# Point mutations in a minibinder against a MoaD/ThiS family protein

The target was a MoaD/ThiS family protein from Dehalococcoidia.

Target sequence: MKAVNNSISGVEEAVAKYTVEMFGLTSVVSGKRKAEMELGENVKLTDIVHGLKKVAPSLAGEVIHRDTDYLMEGFAFNINGRFYSDDRNLVLKESDRIILLAMATIG

Starting minibinder: SDEVIEMMLENLEEIVEESDITVEEARNFIEGYEEELRARFGEAYDEALRIIRRYLRLAEESSGEEARRHLLRMLAELRRAWRRARR

Computed backbone of the complex, before any changes:
């Protein structure tokens, strides 16, 4: 069964827009408040991180490891209010509110 | 790790000021820090909870800019309580 809420049937098959919001240090490093990406089905948090390196490349080496799809220590996603730092298999929905934040890395 | 509370307050304040965060989203954000709030506030955790519950209720009973101001007042009161709790 496909979702045909507001679109032409069949167009919805593989692409949904995901938005990662950034505030504070992550916004400063990326130069953006929002990073948008189009992703397919079964989107995992690591897919979001991978996409961020494409649409906000300044995050690589500062917030995201260059060679992996993991956040550097001291950063985390806040998804619908919940804290996630290392859950690579968390499955996401288009409706999820995804915020990338510096948690507390100075101490 | 004492910087976690300062970072939380700064981040949420910016989110409230710069976005259309709902009261429900703000509550969820704070709930995501529950363990850190308990650990860092220590003996002052009950005061922090009272502040959070009071202003979230006021915000829920409000709308628009009034709700936003309640959220910002919550953060200001939490910041004061945190500064006292730090020692």
């Amino acid at each position: 069964m496909k979702a045909v809420n507001n679109s032409i049937s069949g167009v919805e098959e593989a692409v949904a827009k995901y938005t990662v919001e950034m505030f504070g240090l992550t916004s400063v490093v990326s130069g953006k408040r929002k990073a948008e990406m189009e992703l397919g089905e079964n989107v995992k948090l690591t897919d979001i991180v991978h996409g961020l390196k494409k649409v906000a490349p300044s995050l690589a080496g500062e917030v995201i490891h260059r060679d992996t799809d993991y956040l550097m220590e001291g950063f985390a996603f806040n998804i619908n209010g919940r804290f996630y730092s290392d859950d690579r298999n968390l499955v996401l929905k288009e409706s999820d509110r995804i915020i990338l934040l510096a948690m507390a890395t100075i101490g | 790790s004492d910087e976690v509370i300062e970072m939380m307050l700064e981040n949420l304040e910016e989110i409230v000021e710069e976005s259309d965060i709902t009261v429900e989203e703000a509550r969820n954000f704070i709930e995501g820090y529950e363990e850190e709030l308990r650990a860092r506030f220590g003996e002052a955790y009950d005061e922090a909870l009272r502040i959070i519950r009071r202003y979230l209720r006021l915000a829920e009973e409000s709308s628009g800019e009034e709700a936003r101001r309640h959220l910002l007042r919550m953060l200001a009161e939490l910041r004061r309580a945190w500064r006292r709790a730090r020692r």

All structures and binding effects here were predicted by a model, so experiments might show something different.

## S19→E

The mutation S19→E, in a binder loop, greatly decreased predicted affinity. The serine had formed a hydrogen bond with target R97. Glutamate can pair with arginine, but the model could not place this variant reliably on the target, perhaps because the longer side chain did not fit. The starting design remained the reference, meaning the best design so far and the parent of the next variant.

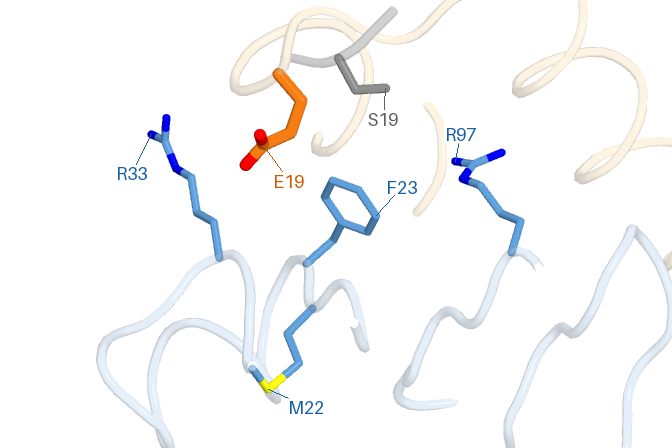
Binder S19→E near target F23, R33 and R97, with the old side chain in gray, the new one in orange and target residues in blue. Each close-up shows one of several predicted models, with close polar atoms joined by dashes; some don't hold up in repeat predictions, and the text doesn't count them.

## E14→F

With E14→F in helix 1, the design was less likely to bind, by the model. The glutamate had rested against target F23, hydrogen-bonded to the backbone of target G24 and formed a salt bridge with target R33. The variant's bound position was uncertain, but phenylalanine can make neither polar interaction, which probably explained the loss.

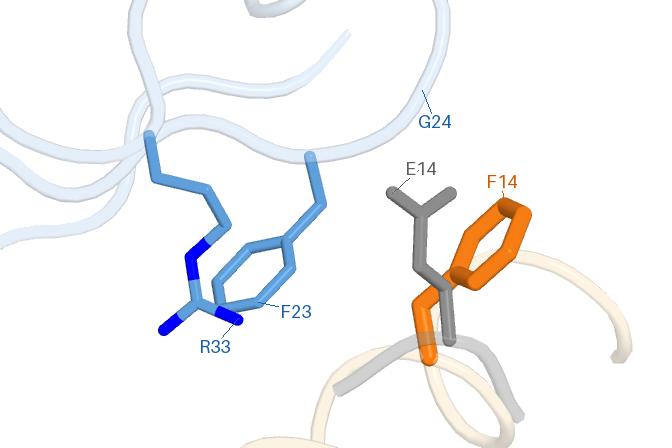
Binder E14→F beside target F23, G24 and R33.

## F29→Q

Predicted affinity was lower after F29→Q in helix 2. The aromatic ring had packed against target N78 and L101, and no dependable complex emerged without it. A flexible, polar glutamine was presumably a poor substitute for that broad nonpolar surface.

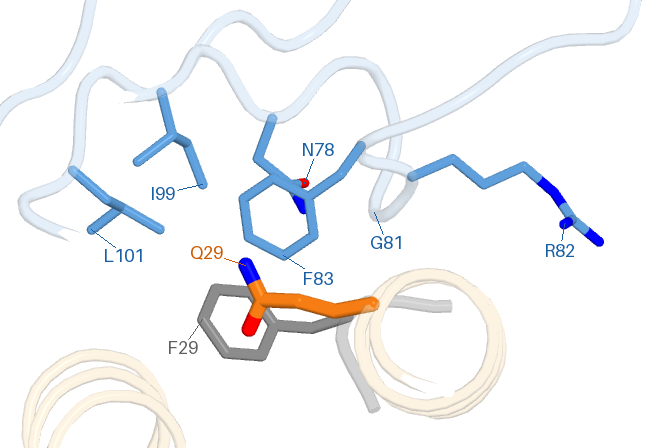
Binder F29→Q among target N78, F83, I99 and L101.

## M7→Q

The helix 1 mutation M7→Q left predicted affinity about the same. Methionine had lain against target A102, M103 and A104, whereas glutamine kept only the contact with M103. The lost packing apparently contributed little. With no gain from the change, the reference kept M7.

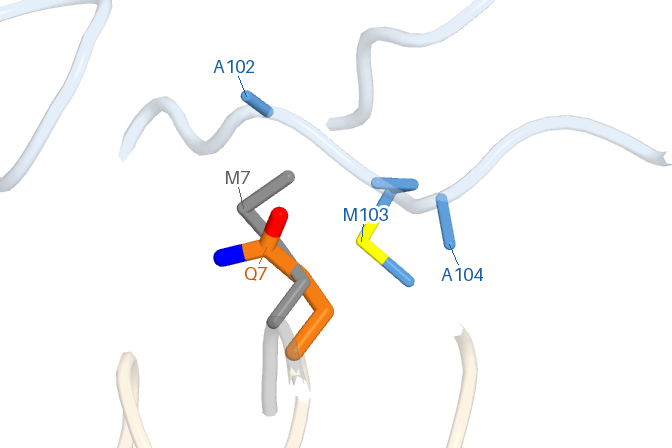
Binder M7→Q alongside target A102, M103 and A104.

## E25→K

Reversing a charge in helix 2 with E25→K made binding far less likely, by the model. The glutamate had packed against target R97 and formed a salt bridge with it. Lysine would replace that attraction with repulsion between positive charges, a plausible reason why the variant had no well-defined binding mode.

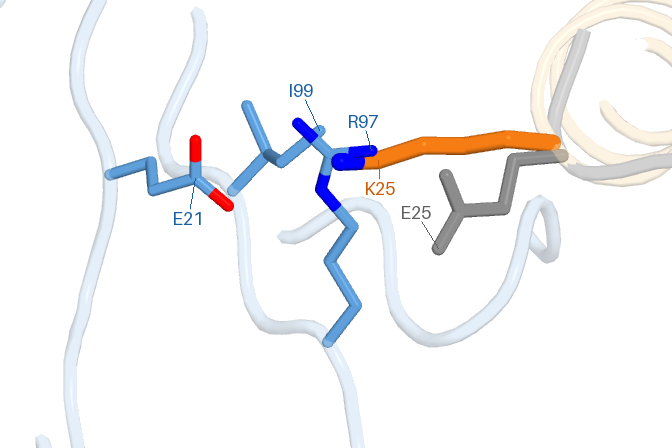
Binder E25→K, overlaid on the reference pose, near target E21, R97 and I99.

## E14→L

The E14→L variant had much lower predicted affinity, and its placement on the target was unreliable. Like phenylalanine, leucine offered nonpolar surface for target F23 but no way to bond with target G24 or R33. Together, the two variants suggested that hydrophobic packing could not replace the carboxylate at this position.

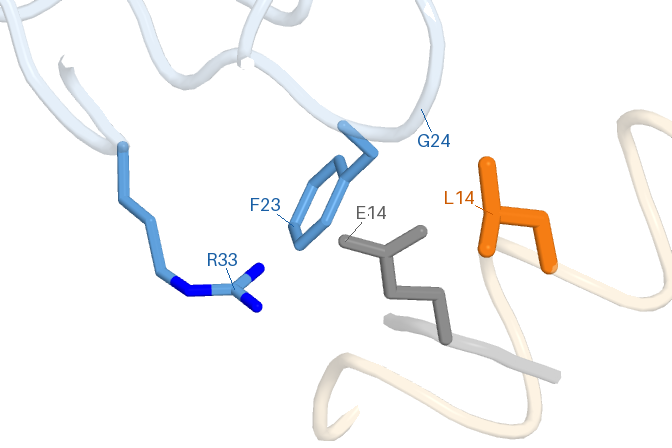
Binder E14→L with target F23, G24 and R33.

## I21→E

Predicted affinity decreased sharply with the binder loop mutation I21→E. The isoleucine had only grazed target R97, and the variant gave no trustworthy complex, so the contacts did not explain the size of the effect. Isoleucine may have helped to shape the loop. A nearby arginine was evidently not enough to make a new negative charge useful.

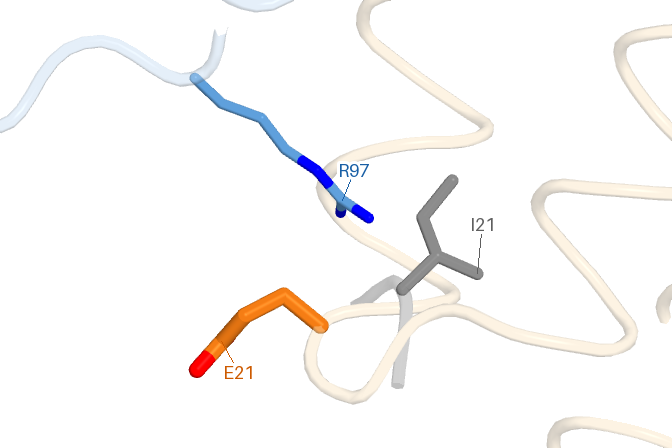
Binder I21→E, superimposed on the reference pose, beside target R97.

## Y33→S

Shortening a helix 2 side chain with Y33→S made essentially no difference to predicted affinity. Tyrosine had packed against target F83, which serine scarcely reached, while binder I15 gained a contact with target I99. Either the ring mattered little or the new packing offset its loss. The mutation was not carried forward.

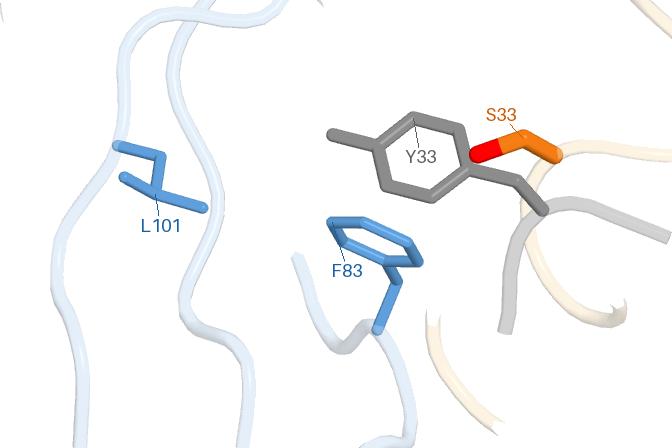
Binder Y33→S near target F83 and L101.

## S19→Q

By the model, the S19→Q variant was far less likely to bind. Glutamine could in principle replace serine's hydrogen bond to target R97, yet no convincing bound arrangement was found. Because glutamine is neutral, the result suggested that charge alone had not been the problem with glutamate.

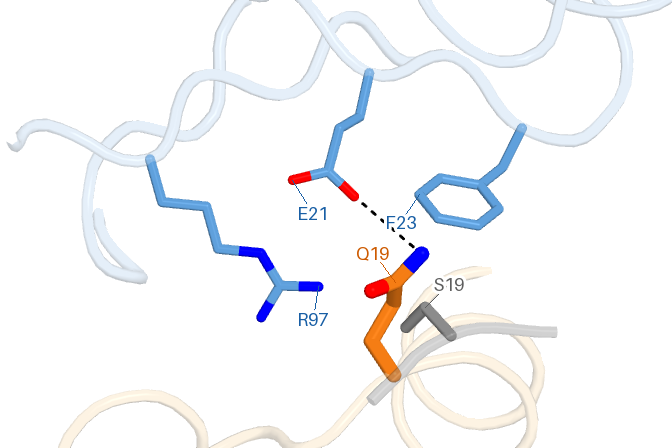
Binder S19→Q near target E21, F23 and R97.

## S19→F

The mutation S19→F gave much lower predicted affinity. It removed the hydroxyl that had bonded to target R97 and left the binding geometry unresolved. Acidic, neutral polar and aromatic replacements had now all fared badly. Each was larger than serine, so this loop position probably needed a small residue, perhaps with serine's particular hydrogen-bonding reach.

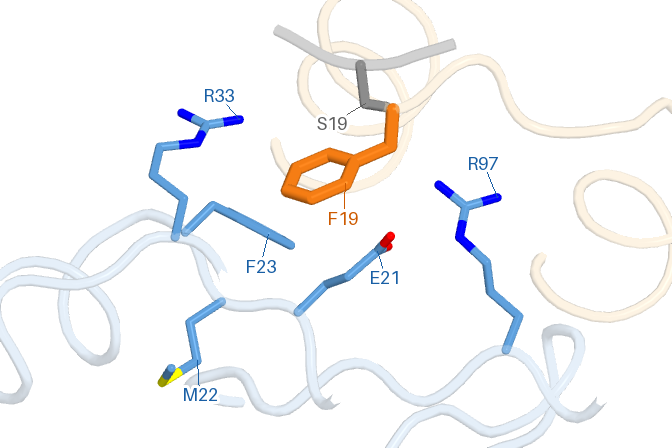
Binder S19→F among target E21, F23, R33 and R97.

## G32→I

A large decrease in predicted affinity followed G32→I in helix 2. Glycine had made only glancing contact with target G81 and F83, and the variant could not be positioned with confidence. The absence of a side chain may have let the helix approach the target closely, leaving no room for a branched isoleucine.

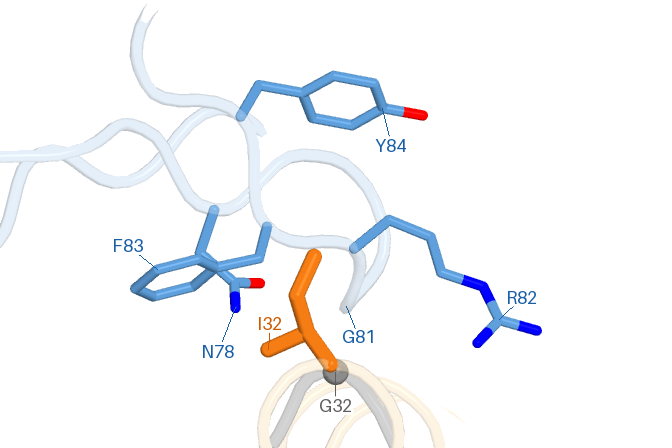
Binder G32→I, overlaid on the reference pose, near target N78, G81, R82 and F83.

## Y33→F

The Y33→F variant was about as likely to bind as the reference, by the model. Phenylalanine preserved the packing against target F83 and also reached target M103. Elsewhere, binder I15 met target I99 and binder E25 met target N80. The tyrosine hydroxyl seemed dispensable, but the extra contacts brought no clear benefit, and the starting design stayed the reference.

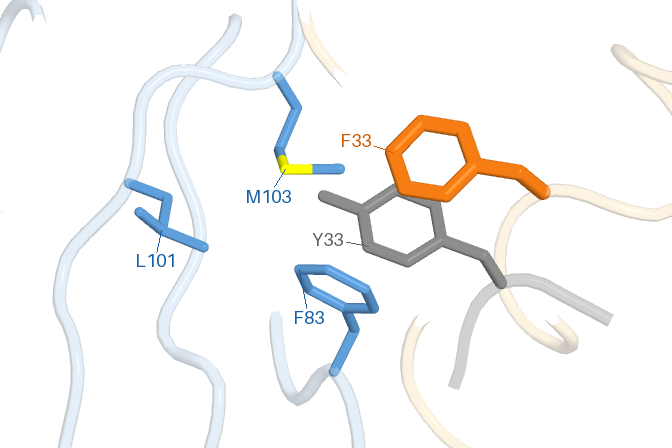
Binder Y33→F beside target F83, L101 and M103.

## A81→V

Predicted affinity increased with A81→V in binder helix 4. Neither alanine nor valine made a persistent contact with the target. However, binder I15 gained packing against target I99, and binder N28 gained a hydrogen bond to target R82. The effect was presumably indirect, with the larger valine perhaps adjusting how the binder's helices sat together. This variant became the reference.

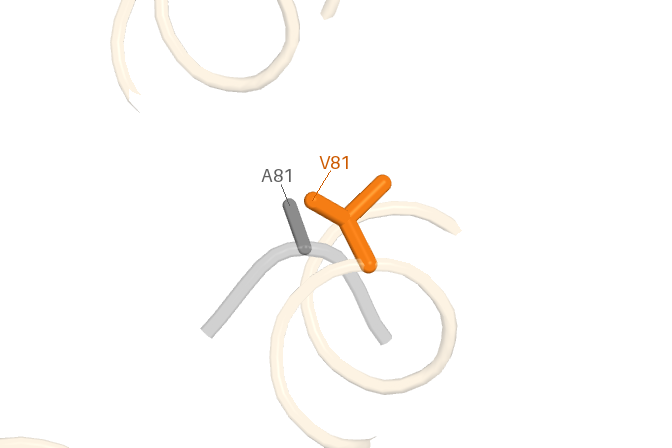
Binder A81→V, with no target residue close enough to be drawn.

## N11→K

Made in the V81 reference, N11→K in helix 1 greatly decreased predicted affinity. Asparagine had packed against target L101 and hydrogen-bonded to the backbone of target A102. Bonding to a backbone demands a fairly exact distance and angle, which the long, charged lysine probably could not provide. The model found no reliable complex.

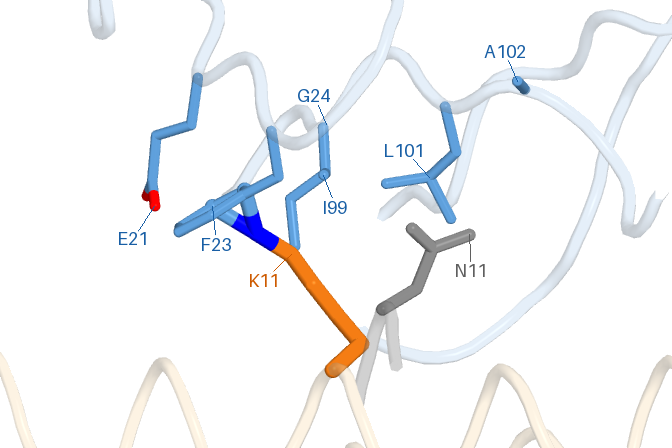
Binder N11→K near target F23, L101 and A102.

## I15→S

With I15→S in helix 1, binding was much less likely, by the model. In the reference, isoleucine covered a hydrophobic patch formed by target F23, I99 and L101. Serine was probably too small and polar to do the same, consistent with the variant's lack of a well-defined position on the target.

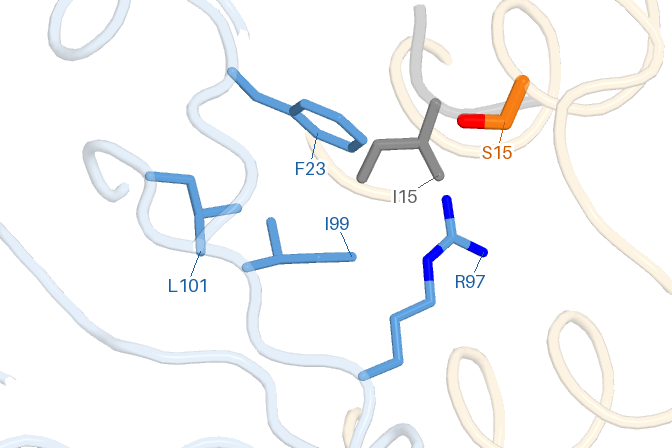
Binder I15→S among target F23, R97, I99 and L101.

## E18→Y

The helix 1 mutation E18→Y gave higher predicted affinity. In the reference, glutamate only brushed target F23 and R33, whereas tyrosine packed against R33. Binder S19 also gained a hydrogen bond to target E21, and binder E25 gained packing against target R97. An aromatic ring can lie favorably along an arginine side chain, which may have been worth more than a poorly engaged opposite charge. The variant, carrying both Y18 and V81, became the reference.

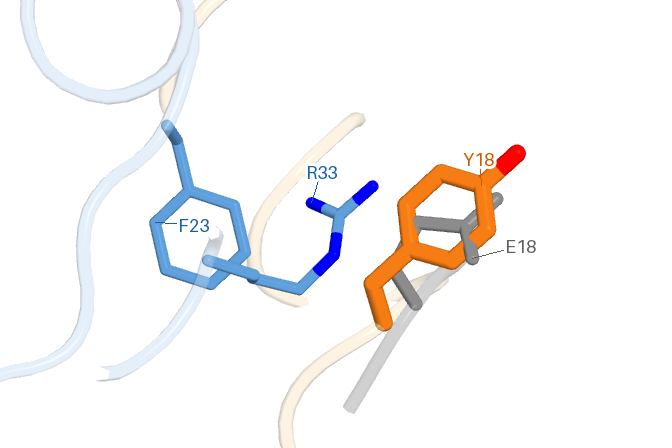
Binder E18→Y beside target F23 and R33.

## N11→M

Against the new reference, N11→M had far lower predicted affinity. Methionine might have suited target L101, but it could not reproduce asparagine's hydrogen bond to the backbone of target A102, and the bound structure was uncertain. As with lysine, a longer side chain lacking the amide seemed unable to serve here.

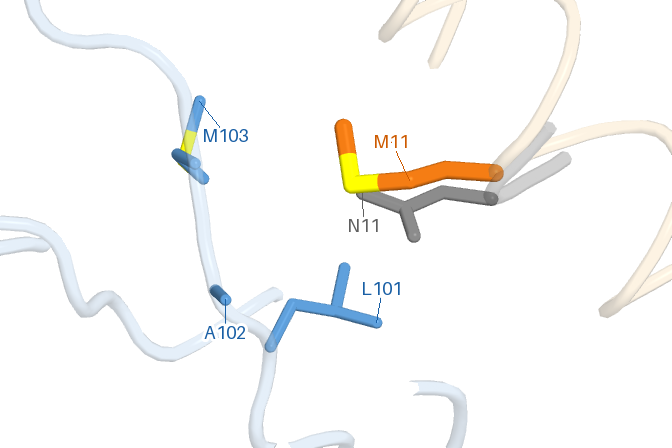
Binder N11→M alongside target L101, A102 and M103.

## N28→D

Predicted affinity decreased steeply with N28→D in helix 2. Asparagine had hydrogen-bonded to the target's N80 backbone and to R82, while packing against target G81 and R82. Aspartate kept only the G81 contact. The bond from binder S19 to target E21 also disappeared, as did the packing of binder E25 against target R97. Although similar in shape to asparagine, the charged aspartate side chain cannot donate a hydrogen bond, which probably undid this network.

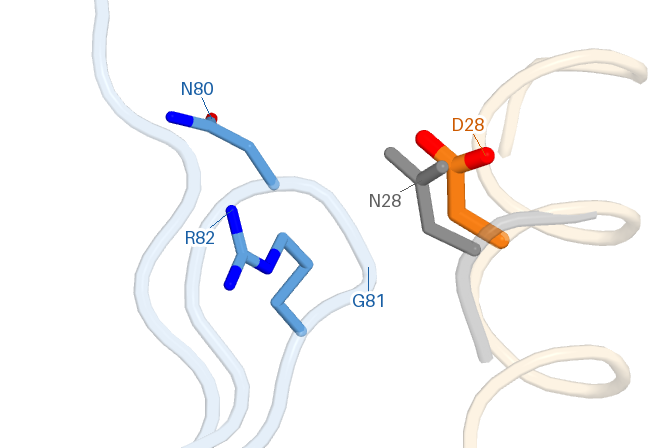
Binder N28→D beside target N80, G81 and R82.

## Y33→W

The Y33→W variant was far less likely to bind, by the model. Tryptophan packed against target F83 and M103, just as tyrosine did in the reference, so the contacts did not explain the loss. Serine and phenylalanine had been tolerated in the starting design, suggesting that the larger ring may have exceeded a size limit. The reference kept Y33.

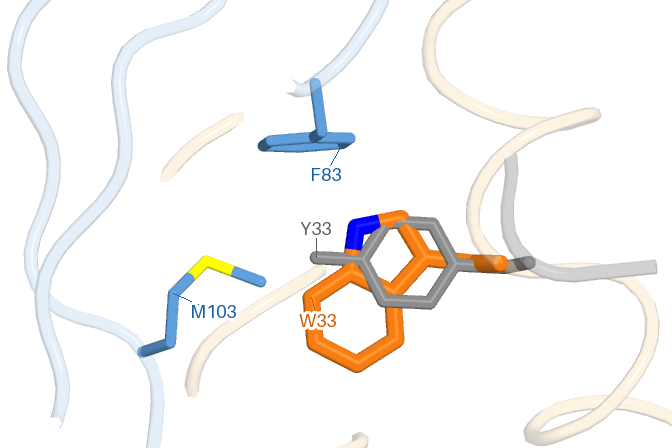
Binder Y33→W with target F83 and M103.

## The design with E18→Y and A81→V

The best design overall carried E18→Y and A81→V. Its predicted affinity was much higher than that of the starting design, and its interface was modelled with confidence.

Final sequence: SDEVIEMMLENLEEIVEYSDITVEEARNFIEGYEEELRARFGEAYDEALRIIRRYLRLAEESSGEEARRHLLRMLAELRRVWRRARR

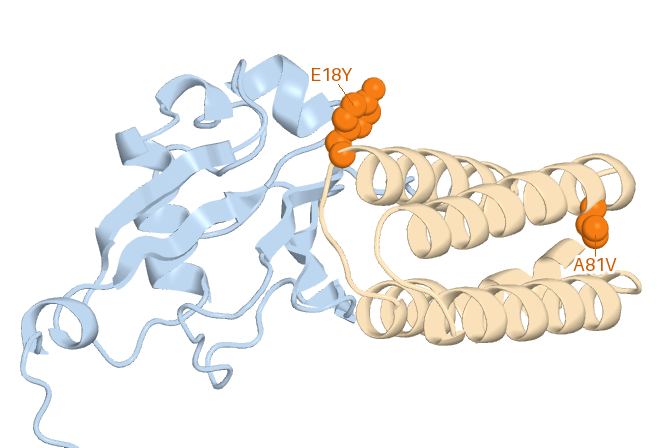
The final complex, with the target in pale blue, the binder in pale orange and the changed side chains, Y18 and V81, as orange spheres.

## What the predictions favored

Along binder helix 1, the predictions favored a hydrophobic I15 over target F23, I99 and L101, supported by specific polar side chains: the N11 amide for the target's A102 backbone, and the E14 carboxylate for target G24 and R33. At binder position 18, tyrosine was a better partner for target R33 than glutamate.

In the binder's loop and helix 2, they favored a small S19, a nonpolar I21 and an acidic E25 around target R97. They also favored the binder's N28 amide against target N80, G81 and R82, an aromatic F29 against target N78, F83 and L101, and glycine at position 32. Away from the interface, valine was preferred to alanine at binder position 81.

Binder positions 7 and 33 were more forgiving, although tryptophan at 33 was strongly disfavored. The other changes to avoid, by the model, were added bulk at 19 or 32, polar replacements at 15 or 29, a negative charge at 21 or 28, a positive charge at 25, and loss of the backbone-binding groups at 11 or 14.